# Mutating a minibinder against a Sel1 repeat protein

The target is a Sel1 repeat family protein from Burkholderiales.

Target sequence: MLLSSGMEDEAIKMTRKAAIRGSLAAQVRLARFGEAAGISHEESDRIVDQAEVEIHEDDATAHWALWGAYDLLLGSCEYEERSRRCLAHLEAFARITGDPQAVFAVGVNYAYGRIGVESSIEQAVDWFYCAAALGHPEAMRAIRKVRNA

Starting binder sequence: MYLISMKLKNILYDYFYEQAKKNKKNKKKIKDLKRKVRKILILVKEFLATGDPKLFFKVIKKLLKLMGKGDKKYVDKIIDVFKEYIEEIKNQ

Folding the sequences together gives this model.
């Protein structure tokens, strides 16, 4: 996310406060800021690795933060495992919140796959129908696309 | 737009993974490449969040600069995503 310099500094300050108070999501977001927040690449990877161990299954904001971190290649795990973790956290966030964009995104991951995640048209269509029911504007078009491929 | 963004990211992931395997013993080269890839991934996220066509074209330009002189398969994939994006905005 591109922020003005002043807005980025304030975002880092607020994120650091929440991280100090124990928010796992904030700790991961701070690691994503990296060197802008005075955190080395190695320390960012360690923070993400620890958050993966500590996360509670129902912590939606932590799932979202870890999905974003793995999406940016943070963490020390191998690429196939990173892909699996990335999708698993996105899926958890989608299941907890019902966020139409997140539900749609899970469907896309199953439709096309990626390193470490085998594609499944059946699962993709199920997720896309859920996204359509939640009002996602691209979901029905995505169903038609995967069935005609 | 999420599908377009996903495809752009997957091109980057595949390229990075291939380069990491080829340059396994050169940790500095992989670290520098990872930083470049992360910068492009951030642009893809911004494109997804805003829908700004200028960001899409900026990402395409950076992908071609990063991997355009390498294996032709990446150029072909980038072109395919570009065509898909153009078709997508014509249907909006």
């Amino acid at each position: 996310m591109l922020l003005s310099s002043g807005m980025e500094d304030e975002a880092i300050k607020m994120t650091r406060k929440a991280a100090i108070r124990g928010s796992l999501a904030a700790q991961v977001r701070l690691a994503r800021f990296g060197e802008a927040a005075g955190i080395s690449h190695e320390e960012s990877d360690r923070i993400v690795d620890q958050a993966e161990v500590e996360i509670h299954e129902d912590d939606a904001t932590a799932h979202w933060a870890l999905w974003g971190a793995y999406d940016l290649l943070l963490g020390s795990c191998e690429y196939e495992e990173r892909s699996r973790r990335c999708l698993a956290h996105l899926e958890a966030f989608a299941r907890i919140t019902g966020d139409p964009q997140a539900v749609f995104a899970v469907g896309v991951n199953y439709a096309y796959g990626r390193i470490g995640v085998e594609s499944s048209i059946e699962q993709a269509v199920d997720w896309f129908y859920c996204a359509a029911a939640l009002g996602h504007p691209e979901a029905m078009r995505a169903i038609r696309k995967v069935r005609n491929a | 737009m999420y599908l377009i963004s996903m495809k752009l990211k997957n091109i980057l992931y595949d390229y990075f993974y291939e380069q990491a395997k080829k340059n396994k013993k050169n940790k500095k080269k992989i670290k520098d490449l990872k930083r470049k890839v992360r910068k492009i991934l951030i642009l893809v996220k911004e494109f997804l969040a805003t829908g700004d066509p200028k960001l899409f074209f900026k990402v395409i330009k950076k992908l071609l600069k990063l991997m355009g002189k390498g294996d032709k398969k990446y150029v072909d994939k980038i072109i395919d995503v570009f065509k898909e994006y153009i078709e997508e905005i014509k249907n909006q």

Every structure and binding outcome here comes from computation rather than experiment.

## 1. F57K

With F57K, the binder is predicted to bind the target much as before. Position 57, on the binder's helix 3, makes no steady target contact as either phenylalanine or lysine. Elsewhere, binder M6 loses its packing against target N109, at no evident cost. The starting design remains the parent, on which the next mutation is made.

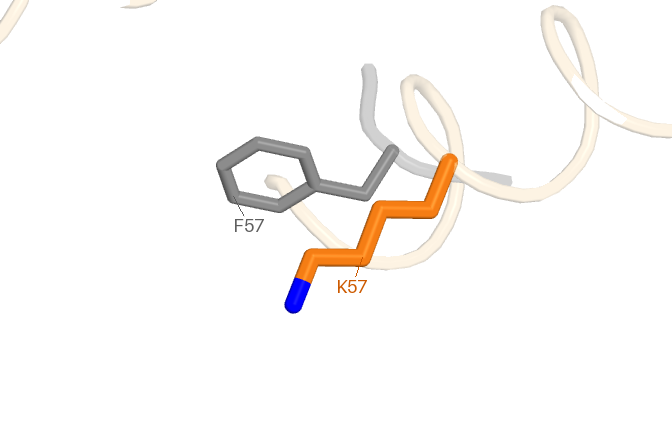
F57K, with no target residue near enough to draw; close-ups show the old side chain in gray, the new one in orange and target residues in blue. Only one of the repeated predictions is pictured each time, with dashes for its possible hydrogen bonds; a bond that most other predictions lack is treated as absent in the text.

## 2. E88Q

Carrying E88Q, the binder is expected to bind about as well as the parent. The mutation removes a negative charge from helix 4 while keeping the side chain's size, and neither residue touches the target consistently. The parent is kept.

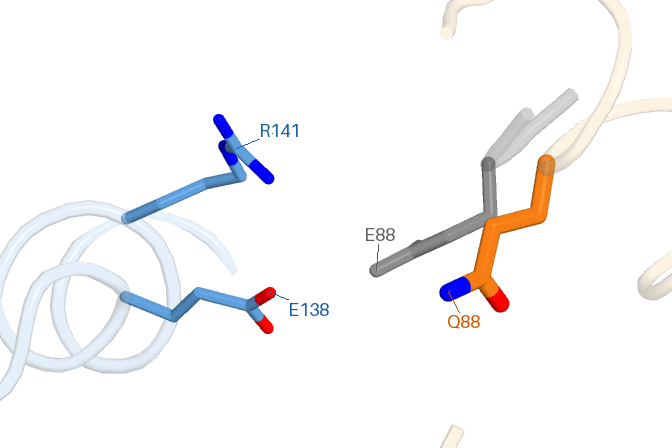
E88Q, with target E138 and R141.

## 3. Y13D/E46R/E84K

Predicted engagement of the target by the Y13D/E46R/E84K design wanes. In the parent, Y13 on helix 1 hydrogen-bonds to the backbone and side chain of target D71 and rests against target L73 and R114. Binder E46 lies against target L2, and binder E84 grazes target K145.

The mutant cannot be placed reliably on the target, so its contacts are unknown. An aspartate near target D71 or a lysine near target K145 could be repelled, but no single mutation can be blamed. All three are dropped.

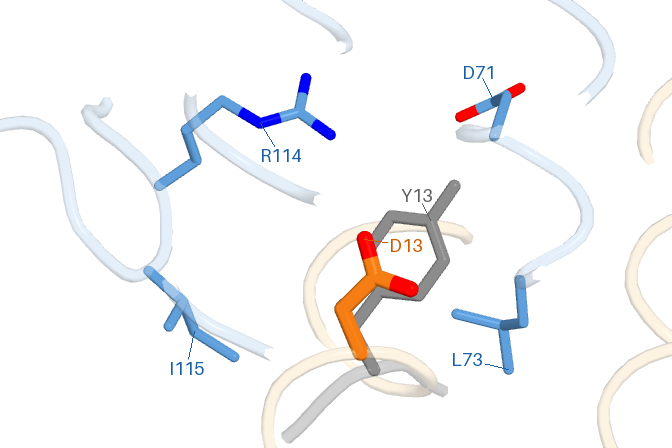
Y13D, with target D71, L73, R114 and I115.

## 4. Y13A

For Y13A, the computed change in binding is a decrease. Alanine gives up the hydrogen bonds to target D71 and the packing against target L73 and R114, and only brushes target I115. A new hydrogen bond from binder Y17 to target E80 does not make up the difference. Alanine cuts a side chain back to a methyl group, so the loss suggests that position 13 is an anchor. Y13 stays.

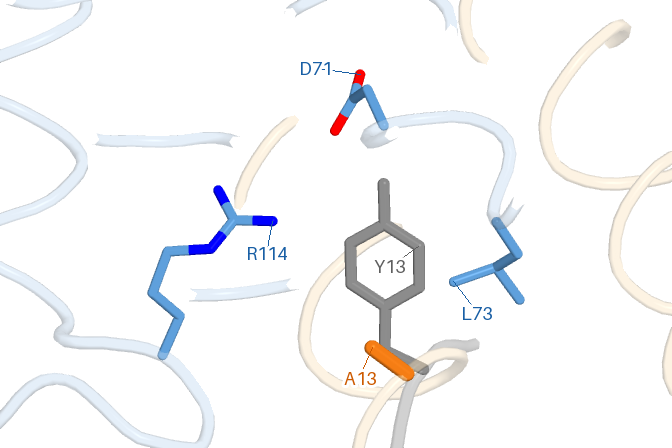
Y13A, with target D71, L73 and R114.

## 5. I42K

After I42K, predicted affinity for the target improves. Isoleucine at this helix 2 position hardly reaches target L72, whereas lysine packs against it, a reminder that lysine carries a long hydrocarbon stem beneath its charge. Helix 1 gains contacts too, which may contribute: binder M6 meets target Y112, binder Y13 packs against target D71, and binder N10 hydrogen-bonds to target R114. This design becomes the parent.

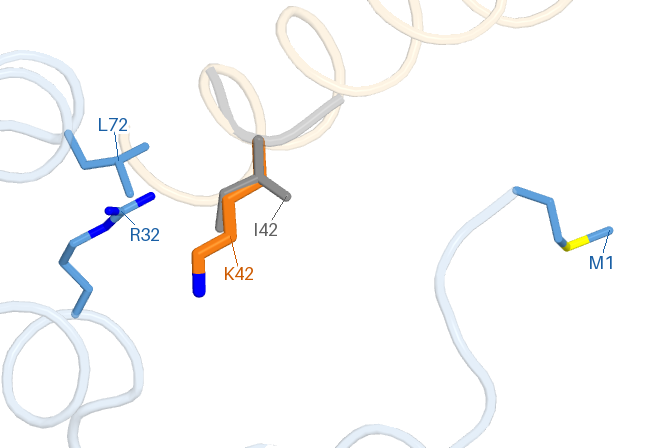
I42K, with target M1, R32 and L72.

## 6. K45Y

With K45Y, the binder is predicted to bind the target less readily. The parent's K45, on helix 2, sits near the like charge of target R32. Tyrosine removes that pairing, hydrogen-bonds to target D71 and packs against target D71 and L72, all of which looks favorable locally.

On helix 1, however, binder N10, D14 and Y17 lose contacts with target R114, Y79 and L73, respectively. The bulky ring may gain its own contacts at the expense of that helix's fit. The mutation is discarded.

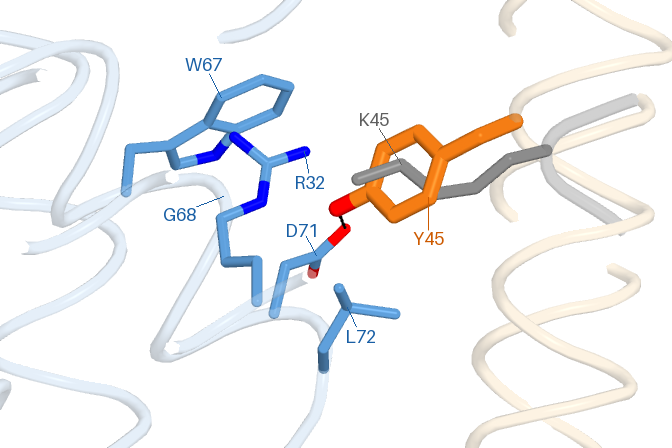
K45Y, with target R32, W67, G68, D71 and L72.

## 7. Y2F

Carrying Y2F, the design is expected to be a weaker binder than the parent. Near the start of helix 1, tyrosine lies against target A105 and V108. Phenylalanine, lacking only the hydroxyl, keeps both and adds target F104, so the local contacts do not explain the decline.

Changes elsewhere are mixed. Among them, binder E84 gains a salt bridge to target K145, while binder N10 and D14 lose hydrogen bonds to target R114 and Y79. Y2 is retained.

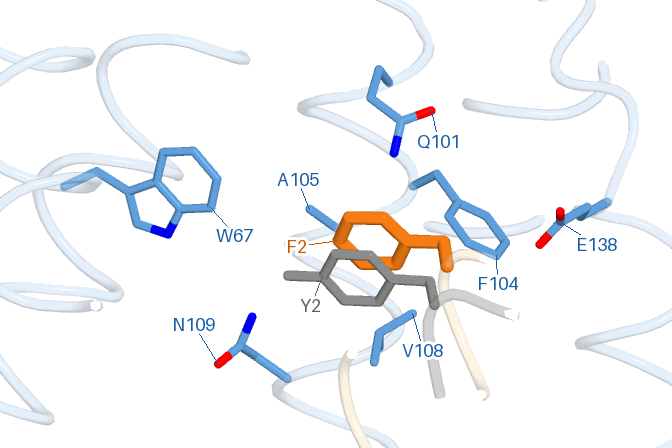
Y2F, with target residues including F104, A105, V108 and N109.

## 8. M6F

Modelled engagement of the target by the M6F design strengthens. Methionine on helix 1 packs against target V108, N109 and Y112; phenylalanine covers the same patch and also reaches target R114. A flat, rigid ring plausibly suits this surface, since it can lie against aliphatic, aromatic and arginine side chains alike.

Binder N10 also gains a hydrogen bond to the backbone of target G113, although binder L3 and Y13 give up some packing. M6F joins I42K in the parent.

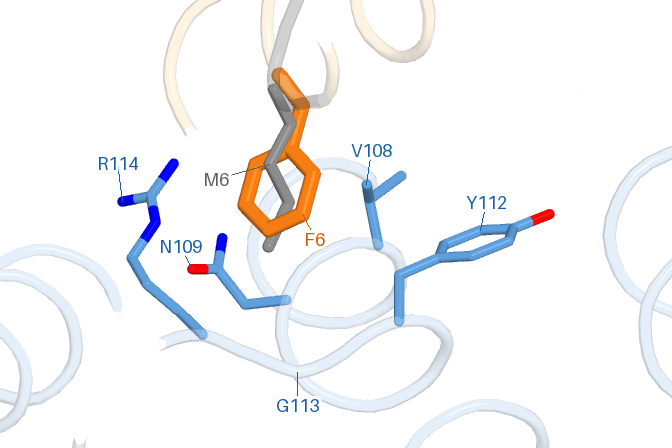
M6F, with target V108, N109, Y112, G113 and R114.

## 9. K45N

For K45N, the computed change in binding is an increase. In this parent, lysine packs against target D71 and L72 and forms a salt bridge with that aspartate, but it remains near the positive target R32. Asparagine only skims target D71 and L72. The like-charge pairing disappears, as does another between binder K9 and target R114.

Relief of repulsion may outweigh the lost salt bridge. Tyrosine was also neutral and fared worse, so small size probably matters too. K45N is carried forward.

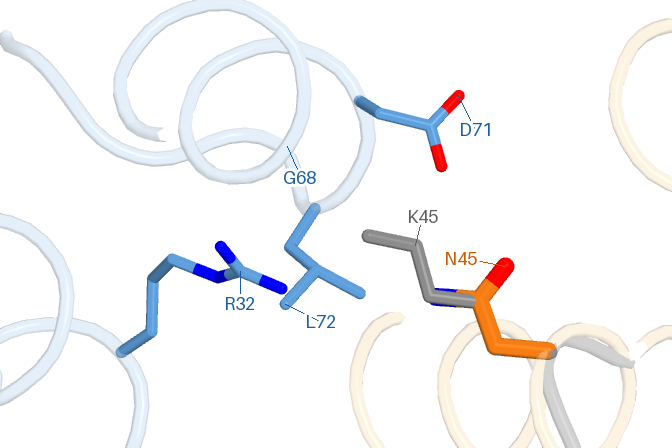
K45N, with target R32, G68, D71 and L72.

## 10. R35Y

After R35Y, predicted affinity is essentially unchanged. Arginine on helix 2 forms a salt bridge with target E35 and leans on target H41; tyrosine keeps only the latter contact. A new salt bridge between binder K34 and target D45 may offset the loss. The parent stays as it is.

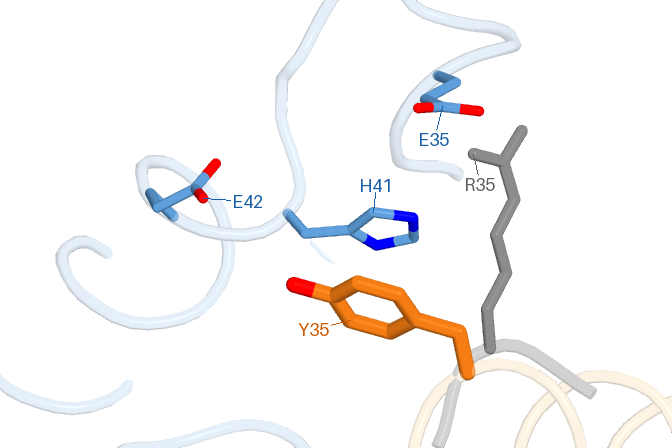
R35Y, with target E35, H41 and E42.

## 11. K34R

With K34R, the binder is predicted to bind about as readily as before. Both side chains reach from helix 2 to pack against target L73 and hydrogen-bond to its backbone, and both sit near the like charge of target R82.

Arginine adds a salt bridge to target D45 and a hydrogen bond to the backbone of target G75. Meanwhile, binder F6, N10 and Y13 lose contacts with target R114, perhaps cancelling the gain. K34 is kept.

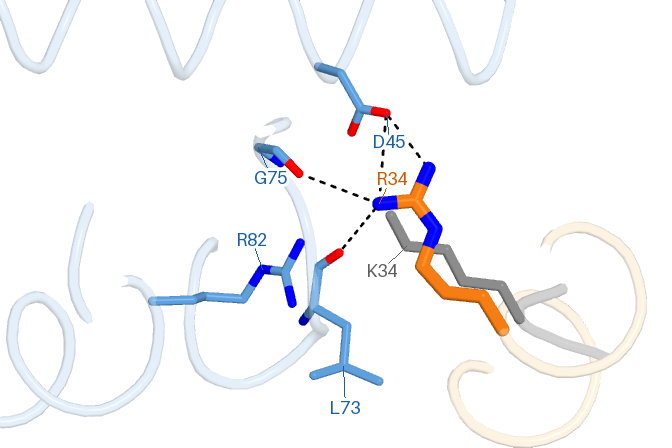
K34R, with target D45, L73, G75 and R82.

## 12. K7H/F16Y/R38N

Carrying K7H/F16Y/R38N, the design is expected to bind much like the parent. On helix 1, H7 and Y16 preserve the packing against target Y112 and L73, respectively. On helix 2, R38 has a broad network involving target H41, D45 and L72 through L74, of which asparagine retains only the hydrogen bond to the L72 backbone.

Binder K34 picks up target D45 and the backbone of target G75, which may compensate, though the mutations' separate effects are unknown. None is carried forward.

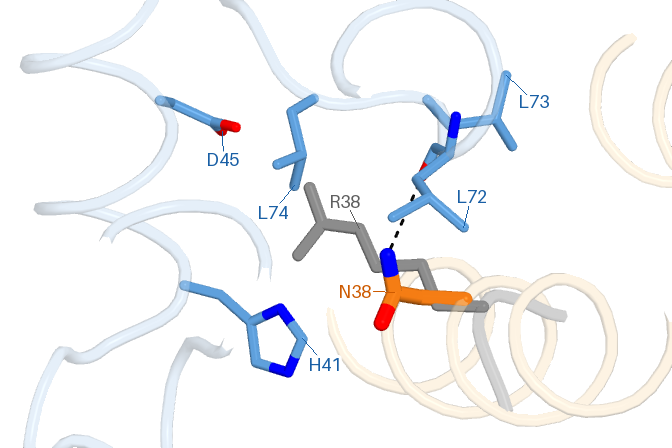
R38N, with target H41, D45, L72, L73 and L74.

## 13. L41Y

Predicted engagement of the target by the L41Y design weakens. Leucine on helix 2 nestles against target L72 and L73, a natural hydrophobic match. Tyrosine leaves them to lie against target D71 and hydrogen-bond to target R114.

These are also partners of binder Y13, which loses its hydrogen bonds to the aspartate and its packing against the arginine, contacting target Y79 and I115 instead. The larger side chain seems to displace a neighboring anchor. L41 stays.

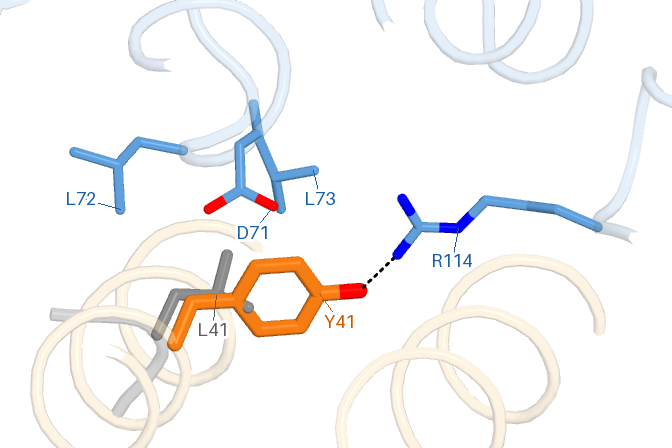
L41Y, with target D71, L72, L73 and R114.

## 14. Y13H/R35Y/R38H

After Y13H/R35Y/R38H, predicted affinity improves. Binder H13 preserves much of what alanine lost: the hydrogen bond to the backbone of target D71 and the packing against target L73 and R114. Packing replaces the bond to that aspartate's side chain.

Binder Y35 trades the salt bridge with target E35 for a hydrogen bond and packing, and stays against target H41. Binder H38 gives up several of arginine's polar contacts, including the salt bridge to target D45, but packs against target H41, L72 and L74 and still bonds to the L72 backbone. Elsewhere, binder Y17 and K34 gain hydrogen bonds to target E80 and H41.

Rings may fit this surface better than long charged chains. R35Y alone made little difference, so the gain appears to need one or both histidines, possibly together with the tyrosine. All three mutations enter the parent.

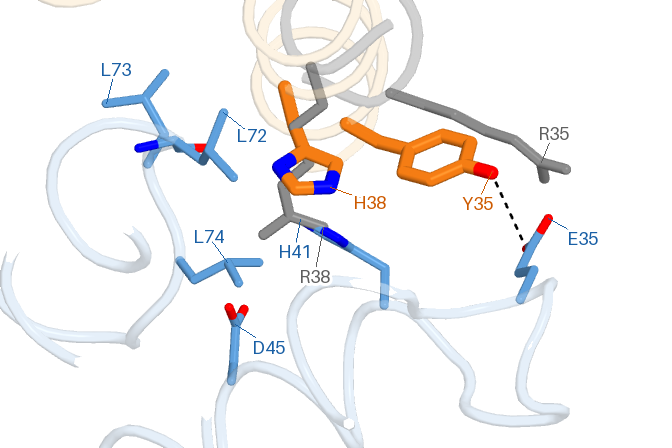
R38H and R35Y, with target E35, H41, D45, L72, L73 and L74.

## 15. N10Q

For N10Q, computed binding shows no real change. Asparagine on helix 1 hydrogen-bonds to target R114 and the backbone of target G113. Glutamine, one methylene longer, bonds to the backbones of target Y112 and G113, while binder F6 loses touch with target R114. This stretch of the target seems to accept either amide. N10 is retained.

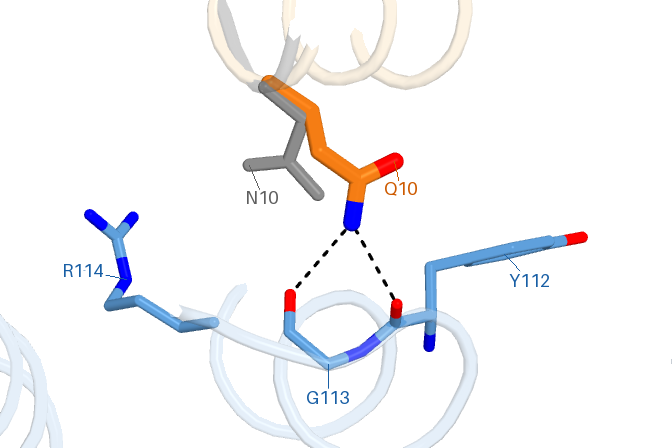
N10Q, with target Y112, G113 and R114.

## 16. E46K

With E46K, the binder is predicted to bind the target much as before. Neither residue at this helix 2 position holds a lasting target contact, which probably explains why reversing the charge matters so little. The hydrogen bond from binder Y17 to target E80 is lost without apparent cost. The parent is kept.

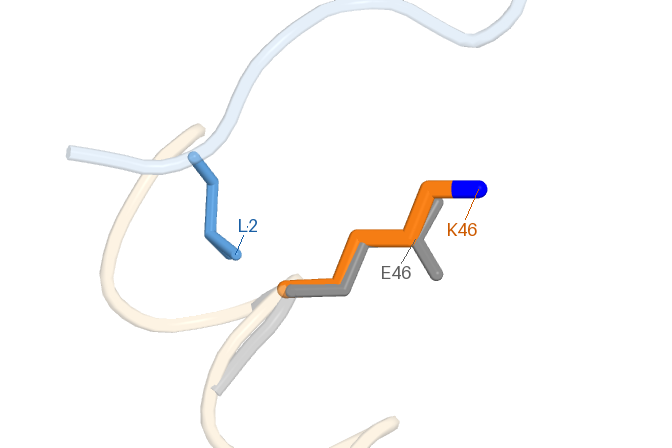
E46K, with target L2.

## 17. F16I

Carrying F16I, the binder is expected to bind about as well as the parent. Phenylalanine on helix 1 rests on target L73, whereas isoleucine rests on target Y79. Binder K34 takes up packing against target L73, while some contacts with target R114 and H41 disappear. The exchange seems roughly even, and F16 stays.

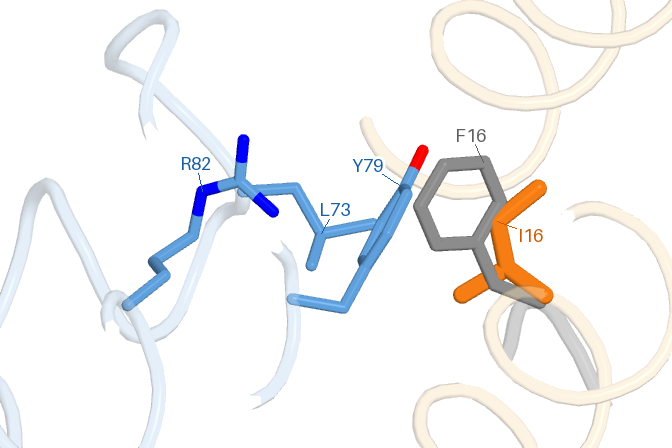
F16I, with target L73, Y79 and R82.

## The resulting binder

The best design overall is design 14, which carries M6F/Y13H/R35Y/R38H/I42K/K45N. It is predicted to bind far better than the starting design, and its interface is modelled with confidence.

Final sequence: MYLISFKLKNILHDYFYEQAKKNKKNKKKIKDLKYKVHKILKLVNEFLATGDPKLFFKVIKKLLKLMGKGDKKYVDKIIDVFKEYIEEIKNQ

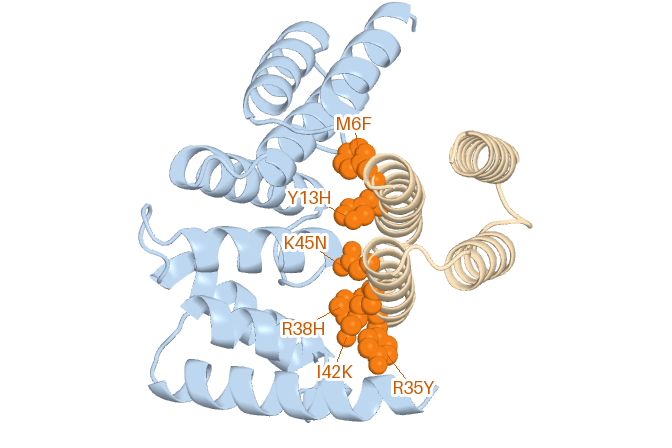
The whole final complex, with the target in pale blue, the binder in pale orange and the side chains that differ from the start as orange spheres.

## What this target wants from a binder

The predictions favor an interface carried by binder helices 1 and 2, which meet around target D71 through L74.

On helix 1, they favor tyrosine at position 2, against target F104, A105 and V108, and phenylalanine at position 6, against target V108, N109 and R114. Position 13 appears to need a ring that can also hydrogen-bond, such as histidine or tyrosine, to hold the backbone of target D71 while touching target L73 and R114. Either amide serves at position 10, and position 16 tolerates aromatic or branched hydrophobic side chains.

On helix 2, they favor leucine at position 41 against target L72 and L73, lysine at 42 reaching target L72, and a small neutral residue at 45 near target R32. Tyrosine at 35 and histidine at 38, both against target H41, are favored as a set with binder H13. Helix 4 adds salt bridges in the final model, from binder E84 and E88 to target K145 and R141, though their value is not established.

The predictions argue against trimming binder position 13 to alanine, removing the hydroxyl of binder Y2, or placing a bulky tyrosine at 41 or 45. Changing charge where there is no steady target contact achieves little. Above all, they favor mutations that leave neighboring anchors in place, since a side chain can gain contacts of its own while the interface as a whole fares worse.